The target is thioredoxin from Candidatus Parvarchaeota.

Target sequence: MAENLDESTFHQTLKDTDLALVDFWAEWCMPCKMLEPVLAEVEKEMSGKLKFFRLNVDENPNIASEYGIEGIPTLIVFKQGKPLNAIVGFRPKAQLEKDINESIN

Starting binder sequence: NLELLERLRRERDPRRRLRLARELRRRTKGSVPEDVREDFEDFARSKNPAVKRILVARIRYALRAAAQ

Modelled complex:
Amino acid sequence: MAENLDESTFHQTLKDTDLALVDFWAEWCMPCKMLEPVLAEVEKEMSGKLKFFRLNVDENPNIASEYGIEGIPTLIVFKQGKPLNAIVGFRPKAQLEKDINESIN
Amino acid sequence: NLELLERLRRERDPRRRLRLARELRRRTKGSVPEDVREDFEDFARSKNPAVKRILVARIRYALRAAAQ
Repeated sequence: MAENLDESTFHQTLKDTDLALVDFWAEWCMPCKMLEPVLAEVEKEMSGKLKFFRLNVDENPNIASEYGIEGIPTLIVFKQGKPLNAIVGFRPKAQLEKDINESIN
Repeated sequence: NLELLERLRRERDPRRRLRLARELRRRTKGSVPEDVREDFEDFARSKNPAVKRILVARIRYALRAAAQ
């Protein structure tokens, strides 16, 4: 289960994490809910390579604004707080794993 | 500073882009957090459109906050 970040934990947590993926989502977002089980499977296979987090954009609008989130789901891959790539929209498992591996390599 | 950011976004020559980024970094000392000031040069060097959009958003967000 991916850890929920908020305004008070977001920046320091990502700065202290070598490789991270953050799922930007909202309760009303059906594609976000469709992505949840896919992300859970990807996390099982990749948790040794990067850590997985979530950020609710309705509860944390300033973080969403800071990172220019205009559509959800959006996944951002970070290295020590710096963005490496973004993946916008739903992706099936195989494509998601490919996109993440390309971001971190 | 927002105007200079727009010039940076439009500049296609890598050397001029980096000079503009360094000028922005210099102008924002003390008014913008240091990690965001690093974003100016990261933007100038990046070739990934998704990363560039994120960096511009972070920079614009910080410049607007500094103008308050």

All structures and effects described here are computed predictions, with no experimental confirmation.

## Trial 1: V51T and A57L

Binder V51 packs against target P83 and L84, while A57 grazes target E66, Y67 and G68. What do V51T and A57L do to the starting design, our first template?

Predicted binding is much weaker. No reliable pose emerges, perhaps because threonine brings polarity to a nonpolar contact or leucine crowds the target.

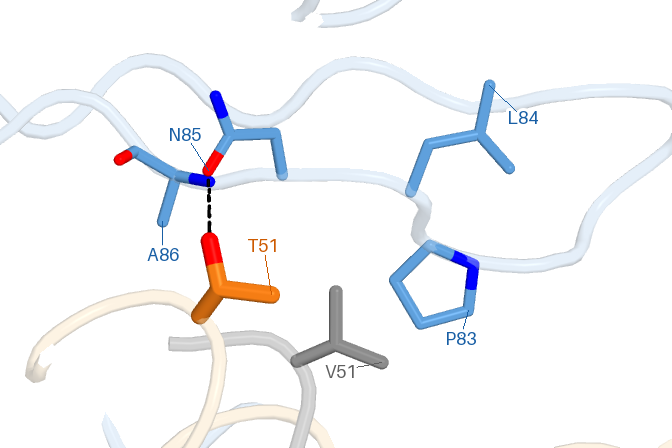
V51T beside target P83, L84, N85 and A86, with the old side chain gray, the new one orange and target residues blue. Here and below, any dashes link polar atoms that lie close in one sampled model; a bond that most other predictions lack is treated as absent in the text.

## Trial 2: I54H and Y61K

Binder I54 rests on target Y67, I76 and P83, and Y61 on target S65 and E66. How do I54H and Y61K fare?

They are expected to reduce affinity sharply. The model cannot place the binder with confidence. Polar histidine may suit that hydrophobic patch poorly, though losing the tyrosine ring could also matter.

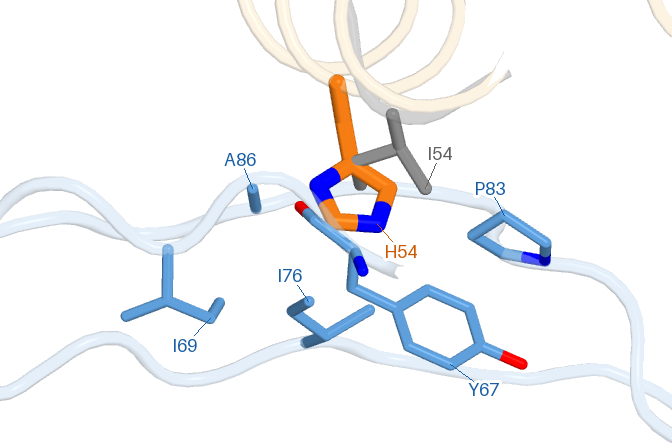
I54H with target Y67, I76 and P83.

## Trial 3: D42E and A57I

Binder D42 forms a salt bridge with target K82, and A57 lies at the edge of target E66 to G68. What follows from D42E and A57I?

Predicted binding is far weaker, and the pose becomes uncertain. Glutamate keeps the charge, so branched isoleucine is the likelier culprit, although neither edit is tested alone.

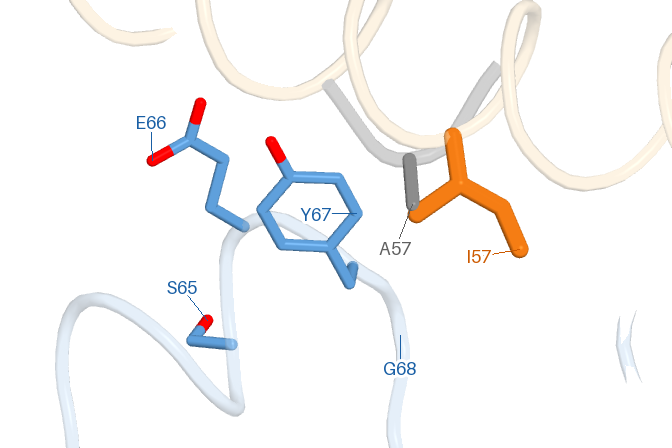
A57I beside target S65, E66, Y67 and G68.

## Trial 4: R58K and Y61R

Binder R58 packs on target E66 and Y67, holding E66 by a salt bridge and a backbone hydrogen bond. Y61 lies against target S65 and E66. What about R58K with Y61R?

A large drop in affinity is expected. K58 keeps the packing and salt bridge but loses the backbone bond, while R61 hydrogen-bonds to target S65 and packs on E66. Binder D35 also comes near target E66, so charge repulsion may add to the cost.

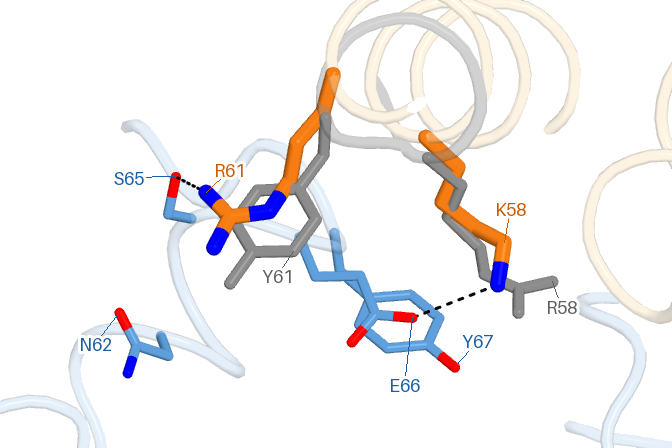
R58K and Y61R with target N62, S65, E66 and Y67.

## Trial 5: S46A and A57S

Binder S46 sits in a loop without lasting target contact, and A57 only brushes the target. What happens with S46A and A57S?

Predicted binding is stronger, and both edits enter the template. A46 still makes no steady contact, but S57 hydrogen-bonds to the backbone of target S65, E66 and G68. A small hydroxyl plausibly suits this spot, though S46A may contribute too.

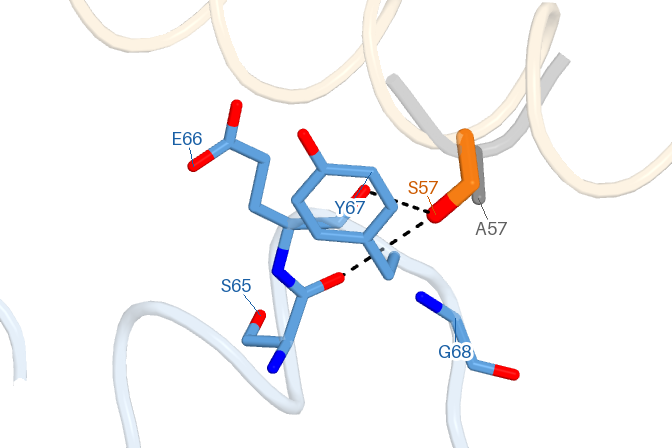
A57S with target S65, E66, Y67 and G68.

## Trial 6: E38T and V51P

Binder E38 pairs with target K82, and V51 covers target P83 and L84. How does the template respond to E38T and V51P?

The pair is expected to reduce affinity greatly, and no dependable pose remains. Threonine cannot form the salt bridge, and proline may distort the binder's fourth helix.

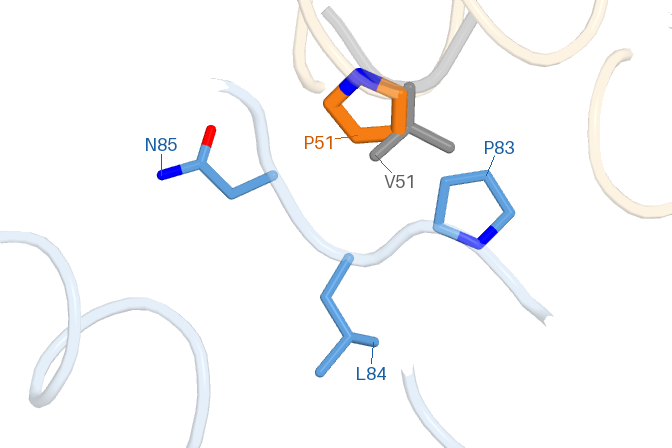
V51P beside target P83, L84 and N85.

## Trial 7: N48L and L55S

Binder N48, in a loop, hydrogen-bonds to target N85, while L55 packs against target P83. What comes of N48L and L55S?

Predicted binding is much weaker. The binder's placement is uncertain, and either edit could be responsible: leucine's side chain cannot hydrogen-bond, and serine offers little nonpolar surface.

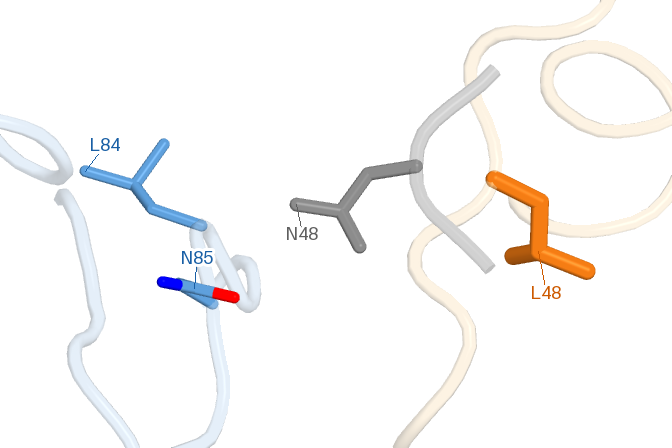
N48L, laid onto the earlier design's pose, with target L84 and N85.

## Trial 8: A50K

Binder A50, in the fourth helix, touches target A86. What does A50K change?

Predicted binding is about the same, so the template keeps alanine. K50 preserves the packing and adds a hydrogen bond to the backbone of target A86. That bond may be worth little if it must compete with water.

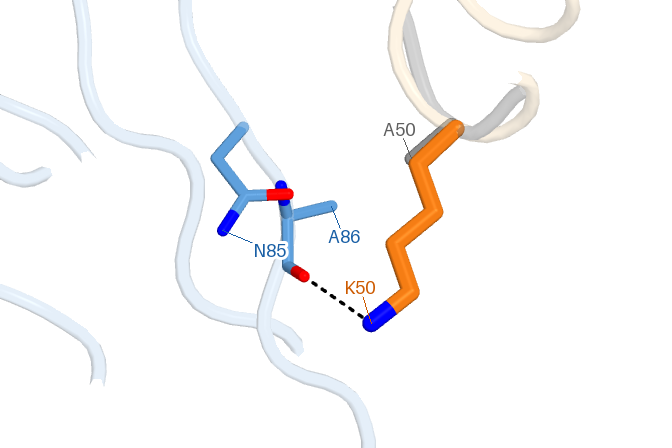
A50K beside target N85 and A86.

## Trial 9: D39T and S57H

In the template, binder D39 forms a salt bridge with target K82, and S57 bonds to the target backbone at S65, E66 and G68. What do D39T and S57H bring?

Expected affinity hardly moves, and the template stays. Both D39's bridge and binder E38's bridge to target K82 disappear, while H57 trades the hydrogen bonds for packing on target G68. The new packing may compensate, or the lost bonds may be dispensable.

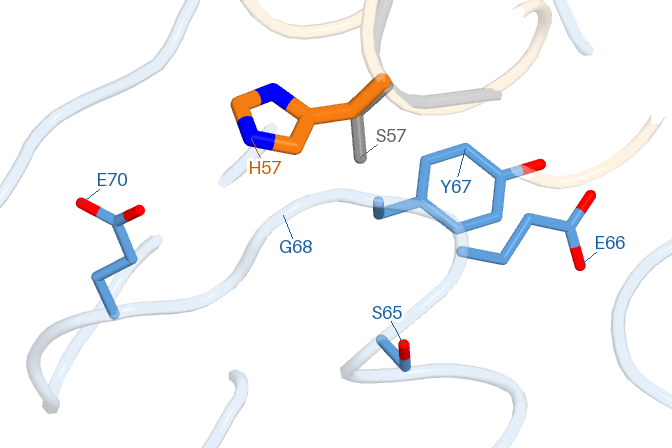
S57H with target S65, E66, Y67 and G68.

## Trial 10: R58V and A65K

Binder R58 now hydrogen-bonds to target Y67, alongside its packing and its bonds to target E66. Binder A65 has no stable target contact. How do R58V and A65K fare?

They are expected to enhance affinity, and both join the template. V58 gives up the salt bridge and the bond to Y67 but retains the packing and backbone bond, while K65 gains no steady contact. Binder D35 acquires a backbone hydrogen bond to target K82 as D42 loses its bridge there. Packing and backbone geometry may matter more than charge at 58, although the edits are not separated.

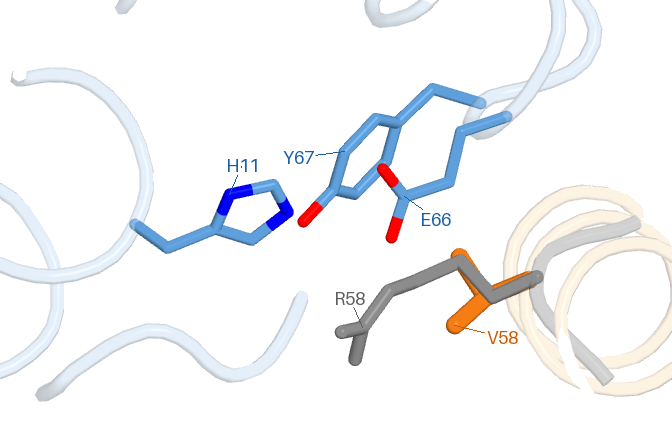
R58V beside target H11, E66 and Y67.

## Trial 11: I54L and Y61I

Binder I54 meets target Y67, I76 and P83, while Y61 leans on target S65 and E66. What is the effect of I54L and Y61I?

Predicted binding is far weaker, with no trustworthy pose. Both new residues are hydrophobic, which suggests that shape matters, whether isoleucine's branching at 54 or the flat ring at 61.

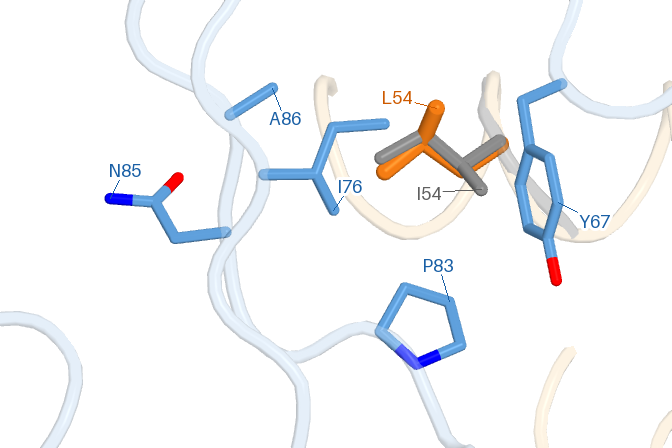
I54L with target Y67, I76 and P83.

## Trial 12: F40M

Binder F40, in the third helix, makes no lasting contact with the target. What does F40M do?

Predicted binding is stronger, and M40 is carried into the template. It makes no steady target contact either, so contacts do not explain the gain. A change in the binder's own packing is one possibility.

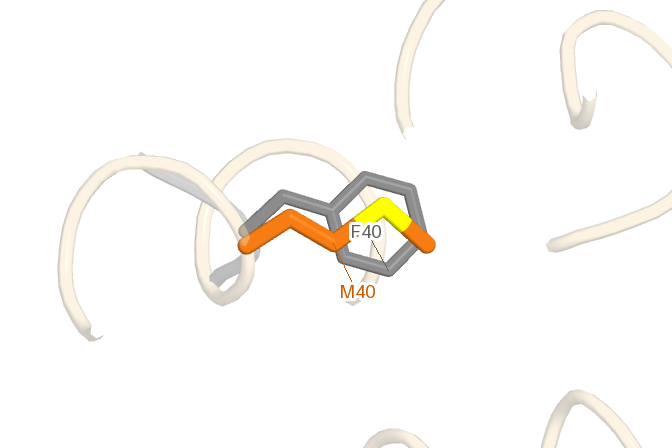
F40M, with no target residue close enough to be drawn.

## Trial 13: R53E and Y61F

Binder R53 hydrogen-bonds to the backbone of target G68, and Y61 packs on target S65 and E66. What follows from R53E and Y61F?

Expected affinity is essentially unchanged, and neither edit is kept. E53 loses the contact, while F61 packs as tyrosine does. The ring at 61 seems to matter more than its hydroxyl.

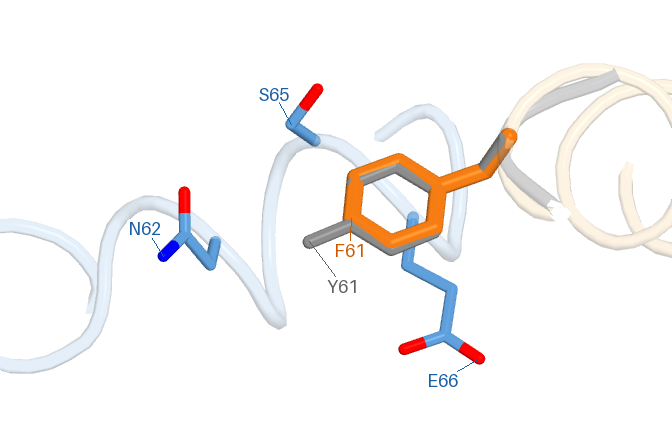
Y61F beside target N62, S65 and E66.

## Trial 14: I54L and S57V

Binder I54 sits against target Y67, I76 and P83, and S57 bonds to the backbone of target S65, E66 and G68. What happens with I54L and S57V?

A steep fall in affinity is predicted, and the pose is unresolved. I54L, shared with trial 11, is a suspect, but valine also removes the hydroxyl at 57 and may fit poorly there.

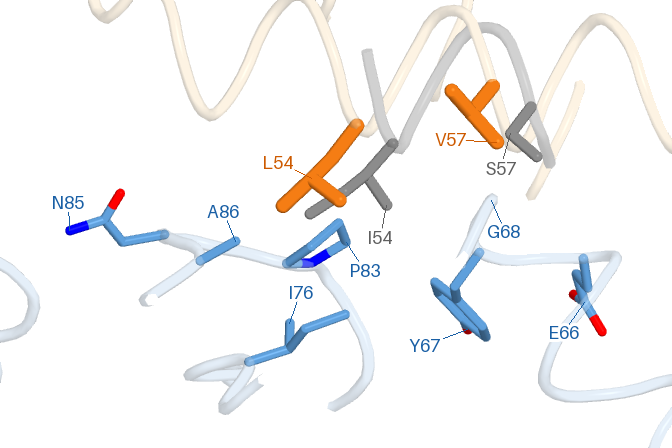
I54L and S57V with target Y67, G68, I76 and P83.

## Trial 15: R53Y and L55W

Binder R53 reaches the backbone of target G68, and L55 rests on target P83. How do R53Y and L55W fare?

Predicted binding is much weaker. Y53 keeps the bond to G68, packs on it and adds a hydrogen bond to target E70, while W55 still touches P83. However, binder Y61 loses its packing on target S65, hinting that the larger rings shift the helix.

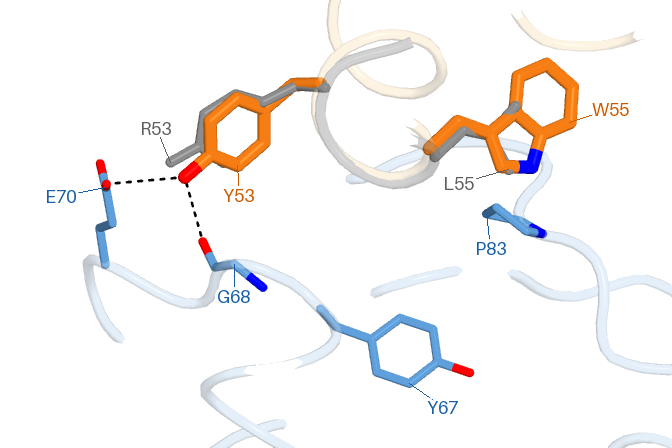
R53Y and L55W with target Y67, G68, E70 and P83.

## Trial 16: R53N

Binder R53 makes its hydrogen bond to the backbone of target G68. What does R53N do alone?

Predicted binding stays level, and the template keeps arginine. N53 has no steady target contact, suggesting, as trial 13 does, that this bond contributes little.

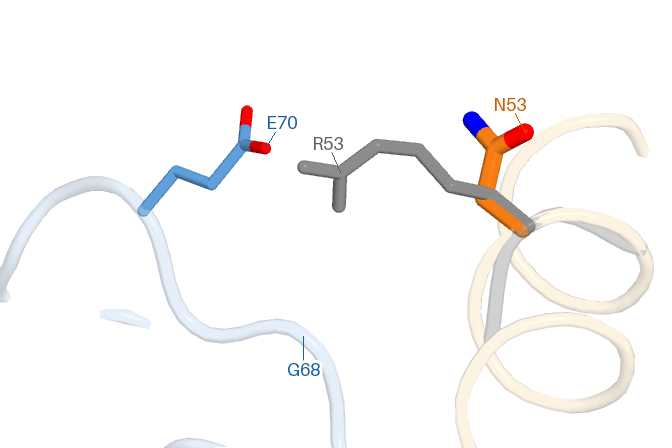
R53N beside target G68 and E70.

## What this target wants

The best design is the template from trial 12, carrying F40M, S46A, A57S, R58V and A65K. Its modelled interface is confident, and its predicted binding is far stronger than the starting design's.

Final binder sequence: NLELLERLRRERDPRRRLRLARELRRRTKGSVPEDVREDMEDFARAKNPAVKRILVSVIRYALRKAAQ

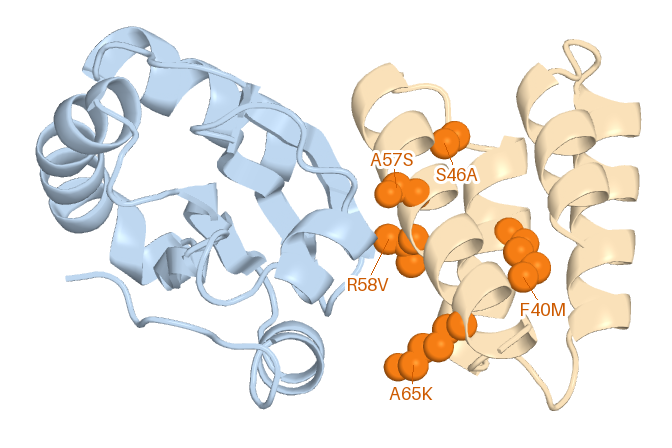
The final complex, with the target pale blue, the binder pale orange and side chains that differ from the start as orange spheres.

The predictions favor a closely fitted nonpolar face on the binder's fourth helix, with V51, I54 and L55 covering target Y67, I76, P83 and L84. Along target S65 to G68, they favor a small polar residue at binder 57 (histidine appears tolerated), compact packing at 58 and an aromatic ring at 61.

At the rim, binder N48 bonds to target N85, and acidic residues from the third helix meet target K82, although individual salt bridges appear dispensable. Binder positions 50 and 53 allow some variation, and methionine is favored at 40, away from the interface.

The predictions argue against branched nonpolar residues at binder 57, polar residues or proline at 51, replacing I54, markedly resizing L55 and losing the ring at 61. These cautions all come from paired edits, so the blame on any one position remains an inference.